Student: A phenylalanine in the target's first helix sits against a cluster of hydrophobic side chains from the binder. The target is large ribosomal subunit protein bL12 from Ureaplasma parvum serovar 3, and the binder is an 84-residue minibinder with three helices.

Target: MSKLTIEQFIAAIKEMSMLELNDLVKAIETEFGVSAAAPVAAAAAPVAAEAPTEVTIKLVEAGTNKVGVIKLIREITGLGLMEAKTAAETAGSVIKEDVKTEEANEIKKKFDELGAKVQLV

Starting binder: MKRKIRRAIRRFRAELAEILARGREAAARGDPRAAAREARREIGEASTRFVIRILIIAHEHGQGERFMRFLERFFRRNVGLHHN

Here is the predicted structure of the unmutated complex.
Amino acid sequence: MSKLTIEQFIAAIKEMSMLELNDLVKAIETEFGVSAAAPVAAAAAPVAAEAPTEVTIKLVEAGTNKVGVIKLIREITGLGLMEAKTAAETAGSVIKEDVKTEEANEIKKKFDELGAKVQLV
Amino acid sequence: MKRKIRRAIRRFRAELAEILARGREAAARGDPRAAAREARREIGEASTRFVIRILIIAHEHGQGERFMRFLERFFRRNVGLHHN
């Protein structure tokens, strides 16, 4: 099999069993040196009330101007064209996390101008 | 990078648990085959969002190609070629 694209990986992932998905998640944990299997007591460490001027940018819908949305996603994420296209076509994609509220509002405005729907969470 | 990946994994696992719980309830109330098909669709969508999220995180840290090579290795060794 020649080099696979992100679209081919996504197609394969959609057909995976729960056992295979669990194996994928564990392989990701190993690859990046993380462990998320155990609920750690600190996972819900009291989020400081002063916290967050930081939000997560979630693409709800790309809308009708998909070319513009793809370009914006490439600017924000550094993704290649195919990966950005896939992200734009995937409802609920988290585009960026831990974004300062001022920056997030600017990014949301850009998506809004393109006809996309974005949620700041 | 590790914190964001850990968070993404926890969210994905929670989402899968919710999908499976809804699927079990739907199967109990109606057509188990339809419930299974819907759950499979929802799992596929959640898995897509998860993989895209990891890819974006990796790209933020200059490691997008690393993740793509990891996916290629994973599918060649651990899952096989489901489409052959």

Tutor: That is the target's Phe9, met by the binder's Met68, Leu71 and Phe75. Every structure and binding verdict here is a prediction from a modelled interface, with nothing measured. Each variant is compared with the parent, the best binder so far.

Student: Is p.Phe12Tyr/p.Leu20Gln/p.Arg40His a gain-of-affinity combination?

Tutor: Yes, predicted affinity improves, and this becomes the parent. In helix 1, Tyr12 keeps phenylalanine's contact with the target's Val25, while Gln20 settles against Met18, which leucine only grazed. In helix 2, His40 hydrogen-bonds to the target's Lys14 backbone, where arginine had no lasting contact. No single replacement can take the credit.

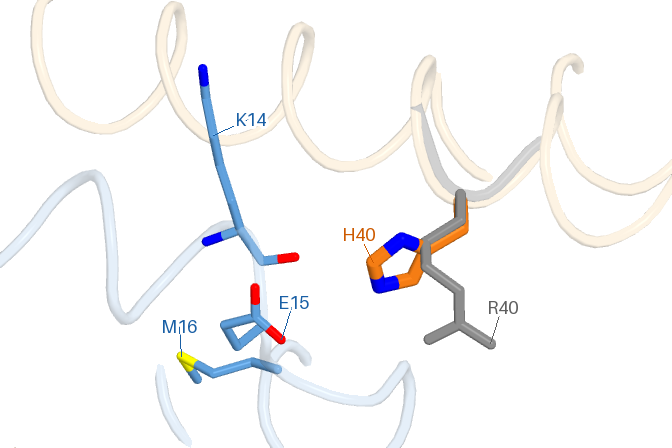
p.Arg40His near the target's Lys14, Glu15 and Met16, with the old side chain gray, the new one orange and target residues blue. These views use one predicted model apiece and draw its polar contacts as dashes; the text goes by what most predictions agree on, which may be fewer bonds.

Student: Can I order p.Ser47Ile without worrying about losing binding?

Tutor: Yes, predicted binding holds steady, so the parent stays. Isoleucine in helix 2 fills out serine's faint contact with the target's Ile13 and Leu21. However, the new Gln20 and His40 contacts disappear, perhaps offsetting that gain.

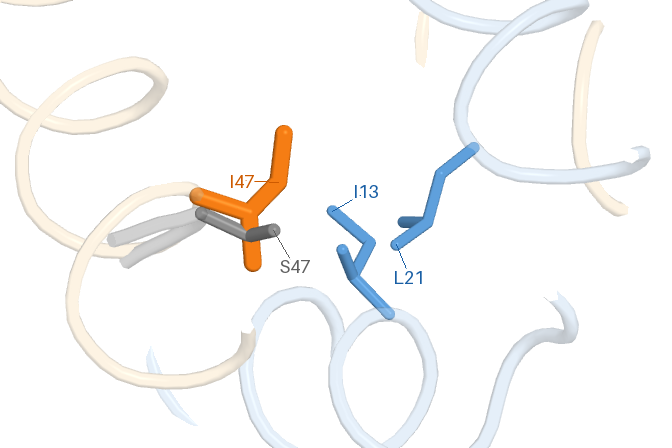
p.Ser47Ile beside the target's Ile13 and Leu21.

Student: Give me a call on p.Arg6Met/p.Ile9Tyr: keep, cut, or indifferent?

Tutor: Cut; predicted binding worsens sharply, and no reliable pose emerges. In the parent's first helix, Arg6 hydrogen-bonds to the target's Ser35 backbone, and Ile9 nestles against Val25, Glu29 and Ala36. Methionine cannot donate that bond and tyrosine may be too bulky, so either could contribute.

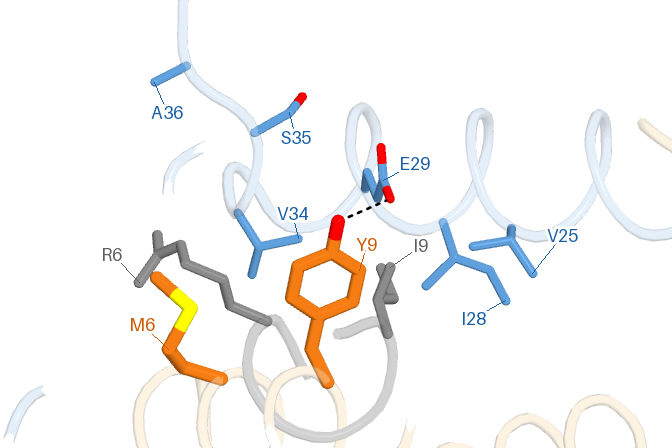
p.Arg6Met/p.Ile9Tyr with the target's Val25, Glu29, Ser35 and Ala36.

Student: Does p.Arg3His/p.Arg66Phe weaken the interaction?

Tutor: Yes, it is predicted to. The binder's Arg3 forms a salt bridge with the target's Asp98, which histidine scarcely reaches. Arg66, in helix 3, has a salt bridge and a backbone hydrogen bond to the target's Glu31, whereas phenylalanine just rests on Glu31 and Phe32. Losing charge pairing is the likely cost.

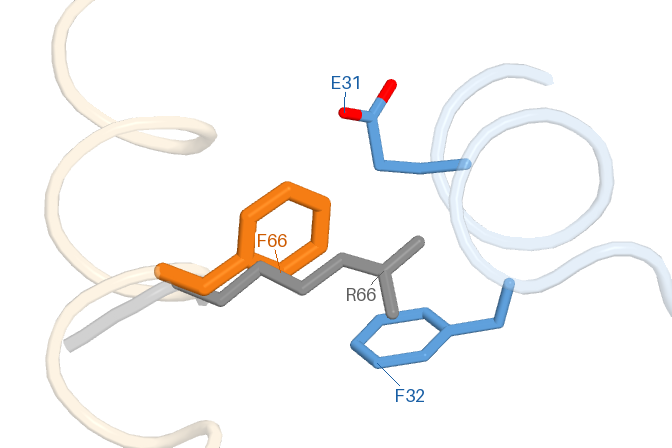
p.Arg66Phe beside the target's Glu31 and Phe32.

Student: Would the binder bind better or worse after p.Lys4Met/p.Arg6Tyr/p.Leu81Ala?

Tutor: Worse, by the prediction. Tyr6 lies along the target's Val34, Ser35 and Ala36 but lacks arginine's backbone hydrogen bond. Met4 removes a positive charge near the target's Glu97 and Asp98, and Ala81, in the binder's tail, loses a faint contact with Ala12. I suspect position 6, though it is not isolated.

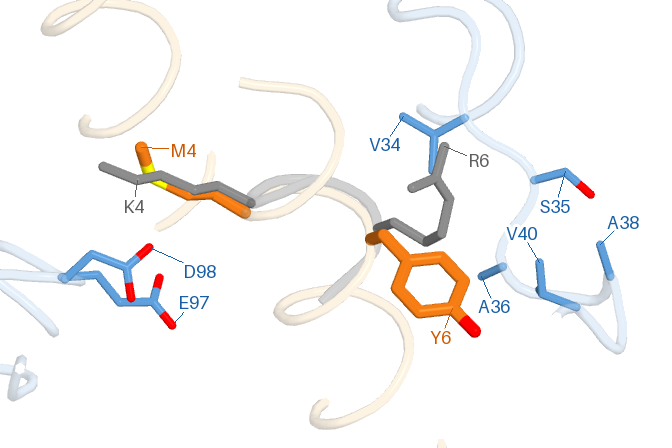
p.Lys4Met/p.Arg6Tyr with the target's Val34, Ser35, Ala36, Glu97 and Asp98.

Student: Does p.Glu72Asp/p.Arg73Glu/p.Phe74Tyr gain affinity?

Tutor: No, predicted affinity is about unchanged. In helix 3, Asp72 stays against the target's Phe9 and adds a hydrogen bond to the Leu4 backbone, while Glu73 forfeits the salt bridge to Glu31. Tyr74 bonds to the target's Leu24 backbone but leaves Met16 and Asp23. Gains and losses may cancel.

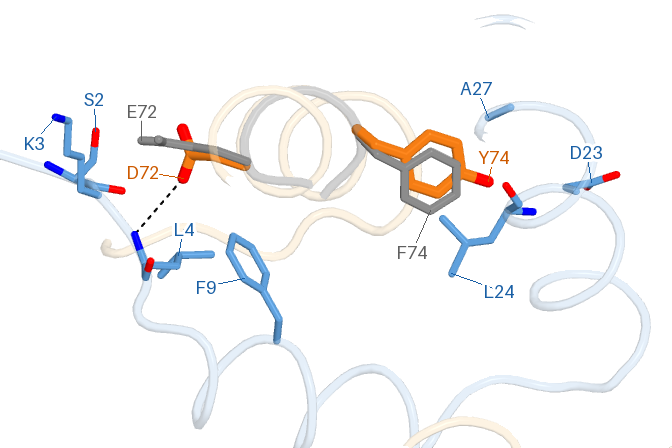
p.Glu72Asp and p.Phe74Tyr with the target's Leu4, Phe9, Asp23, Leu24 and Ala27.

Student: Is p.Arg49Ser/p.Phe75Glu safe to order?

Tutor: No, binding is expected to drop. The binder's Phe75 sits among the target's Phe9, Ala12, Ile13 and Met16, whereas glutamate touches only Leu4 and Phe9. A carboxylate probably suits that hydrophobic patch poorly, although Ser49 also loosens helix 2's contact with the target's Gly92.

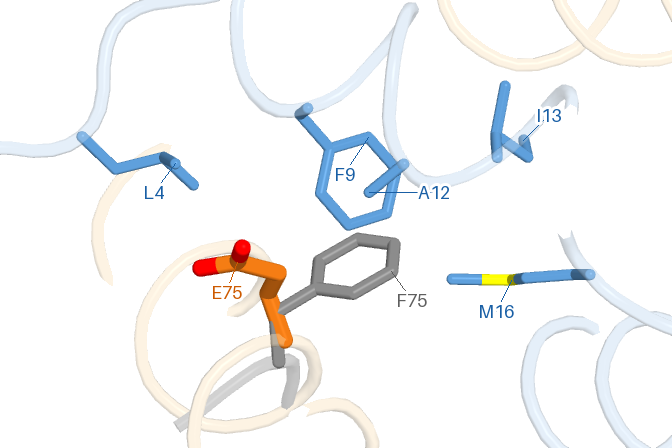
p.Phe75Glu with the target's Leu4, Phe9, Ala12, Ile13 and Met16.

Student: What is your call on p.Phe70Ala?

Tutor: Indifferent; predicted binding is flat. The ring in helix 3 covers the target's Leu24, Ala27, Ile28 and Glu31, and alanine retains only Glu31. The contacts don't explain why so much packing is dispensable.

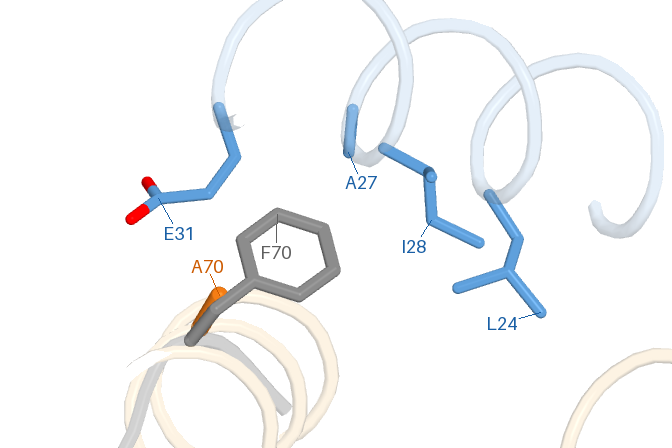
p.Phe70Ala facing the target's Leu24, Ala27, Ile28 and Glu31.

Student: Does p.Ile9Asn weaken the interaction?

Tutor: Yes, severely in the prediction, which finds no trustworthy pose. This time the binder's Ile9 changes alone. Asparagine is similar in size but polar, so the spot between the target's Val25, Glu29 and Ala36 appears to need a hydrophobic side chain. The earlier tyrosine variant suggests that shape may matter too.

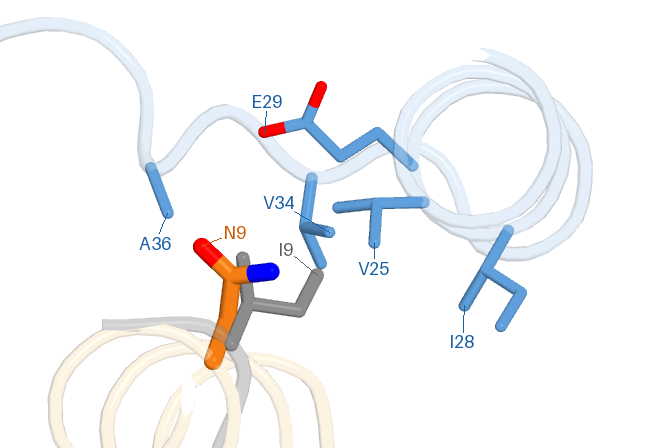
p.Ile9Asn laid onto the parent's pose, near the target's Val25, Ile28, Glu29, Val34 and Ala36.

Student: Would binding be better or worse after p.His59Thr?

Tutor: Better, as modelled, and this is the new parent. Threonine, late in helix 2, keeps the contacts with the target's Gly78 and Leu79 while giving up histidine's hydrogen bond to the Gly78 backbone. A compact residue may fit this loop more comfortably, but the contacts alone don't explain the gain.

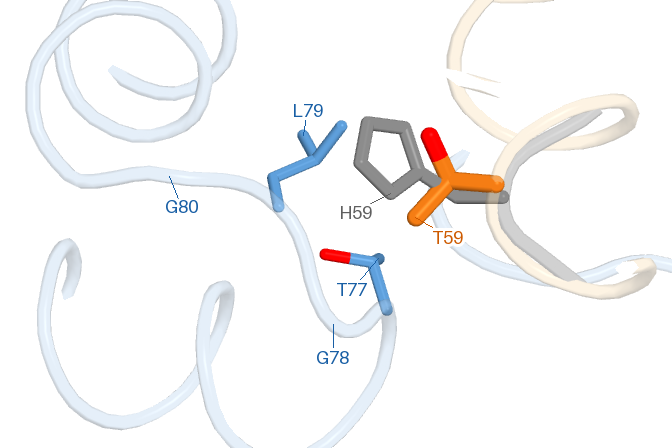
p.His59Thr beside the target's Thr77, Gly78, Leu79 and Gly80.

Student: Is p.Arg13Tyr/p.Arg53His a gain-of-affinity pair?

Tutor: Yes, computed affinity improves, and both carry forward into the parent. Tyr13, in helix 1, trades a salt bridge with the target's Glu29 for a hydrogen bond to Asn22 and packing against Val25, which suits a ring with a polar tip. His53, in helix 2, stays on the target's Val94 and Glu97, with a hydrogen bond replacing the salt bridge to Glu97. This variant cannot separate their contributions.

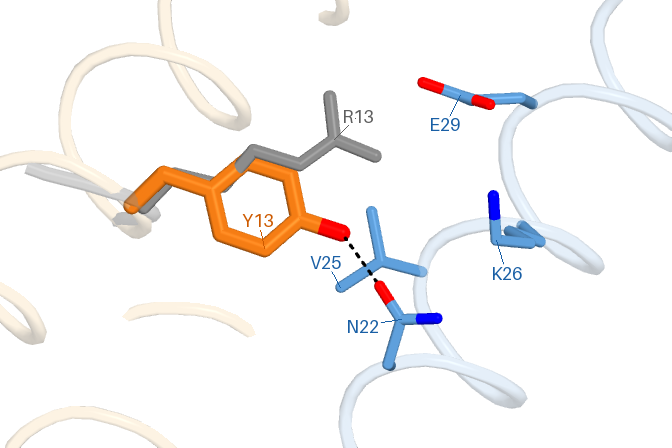
p.Arg13Tyr with the target's Asn22, Val25, Lys26 and Glu29.

Student: Can I order p.Arg10Trp/p.Glu60Leu/p.Phe74Tyr without losing binding?

Tutor: No, predicted binding falls. Trp10 reaches the target's Val40, where arginine only brushed Ala36. Leu60 touches the target's Thr77 but removes a negative charge near Lys96. Tyr74 again swaps the Met16 and Asp23 contacts for a bond to the Leu24 backbone. The added hydrophobic contacts seem not to compensate, and the culprit is unclear.

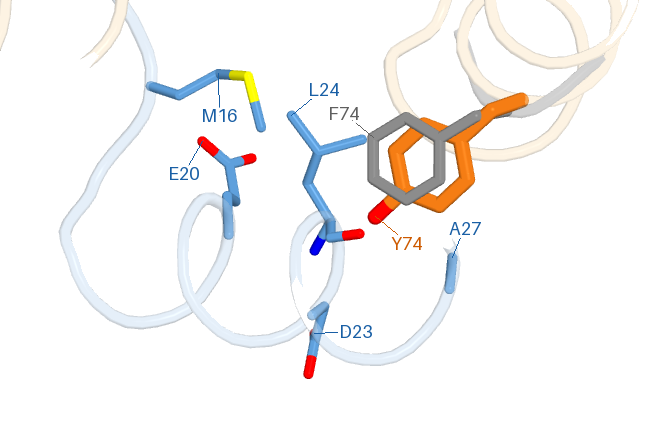
p.Phe74Tyr with the target's Met16, Asp23, Leu24 and Ala27.

Student: Keep, cut, or indifferent on p.His53Arg/p.Glu72Gln?

Tutor: Cut; modelled binding worsens. Arg53 restores the salt bridge with the target's Glu97. Where Glu72 touches only the target's Leu4, glutamine adds Lys3, Phe9 and a hydrogen bond to the Leu4 backbone. Both look attractive, so these contacts don't account for the loss.

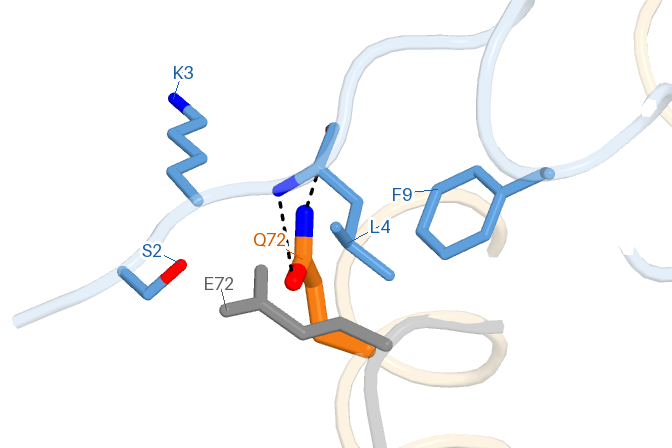
p.Glu72Gln near the target's Ser2, Lys3, Leu4 and Phe9.

Student: Does p.Thr48Ser/p.Glu60Arg weaken the interaction?

Tutor: Yes, the predicted interaction weakens. Both sit in helix 2. Without threonine's methyl group, Ser48 keeps the target's Ile10 but loses Thr90. Arg60 brings a positive charge close to the target's Lys96, so repulsion is a plausible cause.

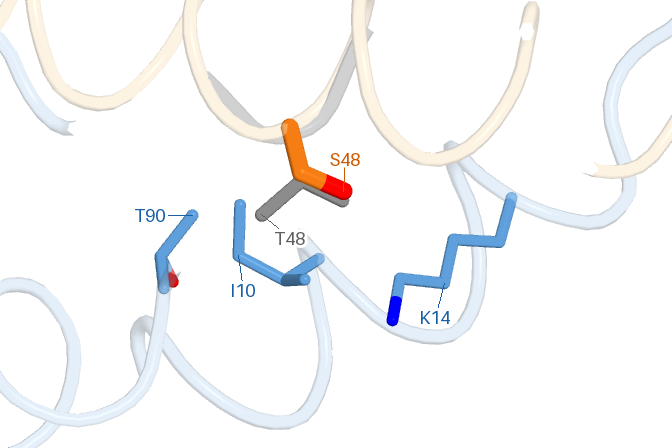
p.Thr48Ser with the target's Ile10, Lys14 and Thr90.

Student: Better or worse after p.His53Arg alone?

Tutor: Worse, the prediction says. Arginine regains the salt bridge to the target's Glu97 and bonds to the Val94 backbone. Yet the binder's neighbouring Ile52 and Ile56 lose contact with the target's Thr90 and Ile95, respectively. Histidine is favored in this parent, perhaps because it lets helix 2 sit more snugly.

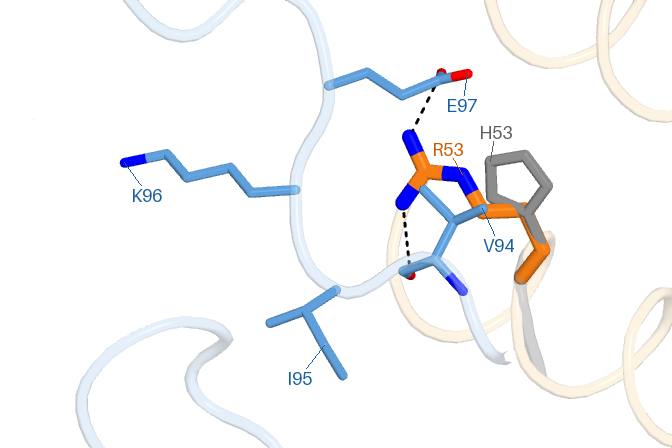
p.His53Arg beside the target's Val94, Ile95, Lys96 and Glu97.

Student: Is p.His40Gly a gain-of-affinity replacement?

Tutor: No, computed affinity stays about level. In this parent His40 only skims the target's Lys14, and glycine makes no stable contact. The hydrogen bond seen earlier appears inessential.

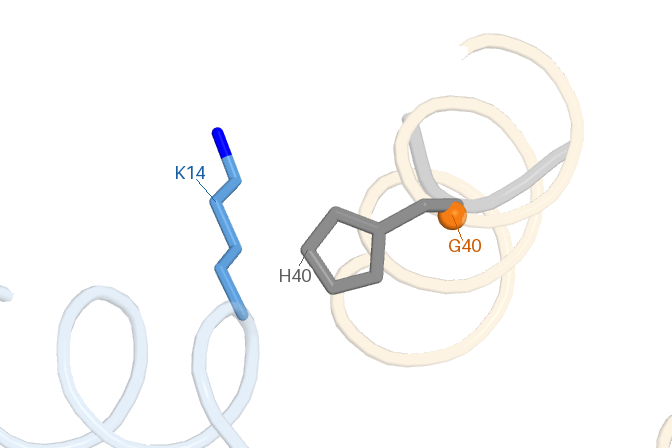
p.His40Gly near the target's Lys14.

Student: Could I order p.Thr48Ser/p.Glu72Gln without worry?

Tutor: Yes, binding is expected to hold, though the parent stays. Ser48 again loses the target's Thr90, while Gln72 adds Lys3, Phe9 and the Leu4 backbone bond. Since serine is tolerated here, Arg60 becomes the likelier cause of the earlier drop.

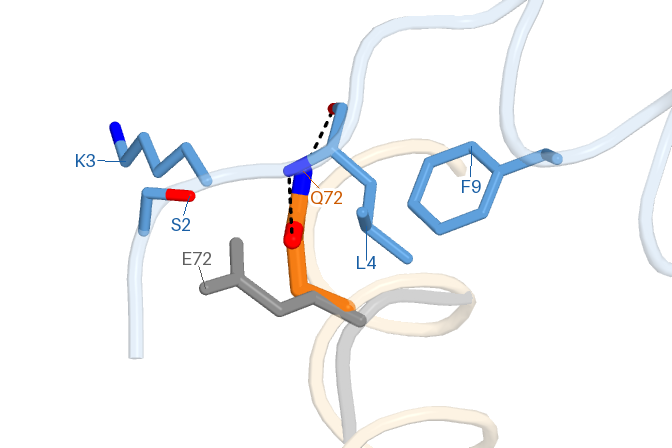
p.Glu72Gln with the target's Ser2, Lys3, Leu4 and Phe9.

Student: Give me a call on p.Gly44Val/p.Thr59Arg/p.Phe70Met.

Tutor: Cut; predicted binding is far worse. Val44 presses on the target's Lys14, which glycine hardly touched. Arg59 bonds to the target's Gly78 backbone, as histidine once did, and Met70 loses Leu24. Since position 70 tolerated alanine, I suspect the added bulk at 44 or 59 shifts helix 2, but neither is isolated.

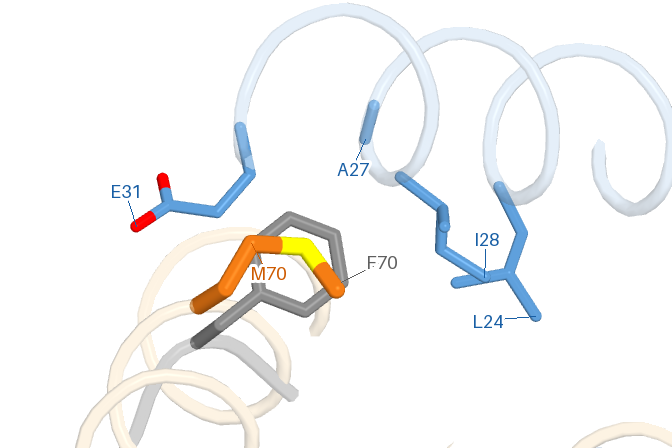
p.Phe70Met facing the target's Leu24, Ala27, Ile28 and Glu31.

Student: Does p.Glu72Gln alone weaken the interaction?

Tutor: No, the modelled interaction is essentially unaffected. Glutamine keeps the target's Leu4, bonds to its backbone and adds Phe9, without evident benefit. That points to Arg53 as the liability when the two were paired.

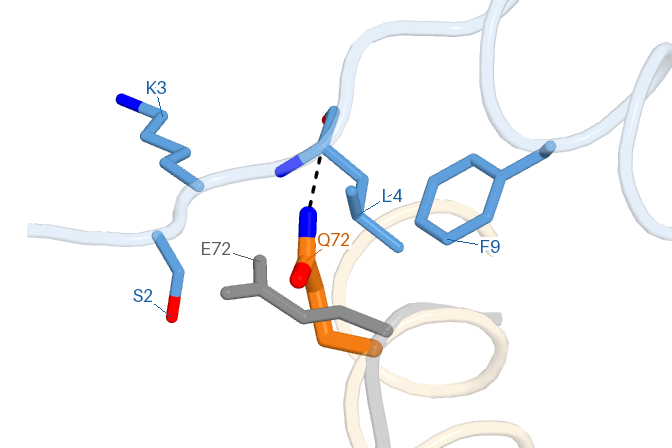
p.Glu72Gln beside the target's Ser2, Lys3, Leu4 and Phe9.

Student: Which design comes out best overall?

Tutor: The current parent, p.Phe12Tyr/p.Arg13Tyr/p.Leu20Gln/p.Arg40His/p.Arg53His/p.His59Thr. It has a confidently modelled interface and is predicted to bind far better than the starting design.

Final binder: MKRKIRRAIRRYYAELAEIQARGREAAARGDPRAAAREAHREIGEASTRFVIHILIIATEHGQGERFMRFLERFFRRNVGLHHN

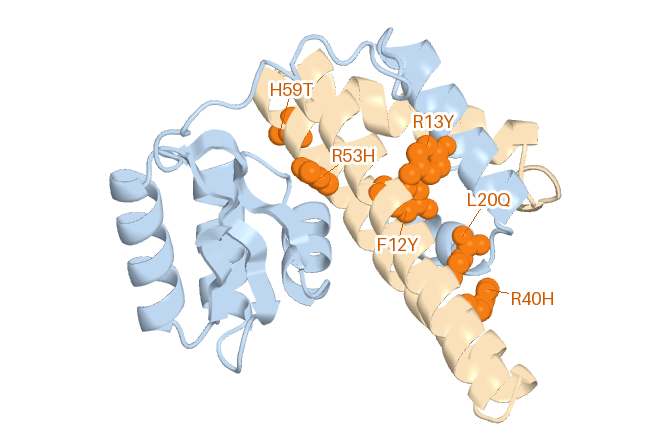
The final complex, with the target pale blue, the binder pale orange and side chains that differ from the start as orange spheres.

Student: So what does this target want from a binder?

Tutor: The predictions favor a hydrophobic centre with well-placed polar groups around it. The binder's position 9 prefers a compact hydrophobic residue, isoleucine, against the target's Val25. Phe75 on the patch around the target's Phe9 also looks important, though it never changes alone. Single replacements support histidine at 53, facing the target's Val94 and Glu97, and threonine at 59, against Gly78 and Leu79.

Combined variants suggest keeping tyrosines at binder positions 12 and 13, over the target's Val25. They also support arginines at 3, 6 and 66, for the target's Asp98, Ser35 backbone and Glu31, respectively. Binder positions 40, 47, 70 and 72 tolerate some change.

The predictions argue against asparagine at 9 and arginine at 53. Less certainly, they disfavor a large ring at 9, a negative charge at 75, a positive charge at 60 and extra bulk at 44 or 59. An added salt bridge or hydrogen bond does not by itself promise better predicted binding, so check what happens to the packing around it.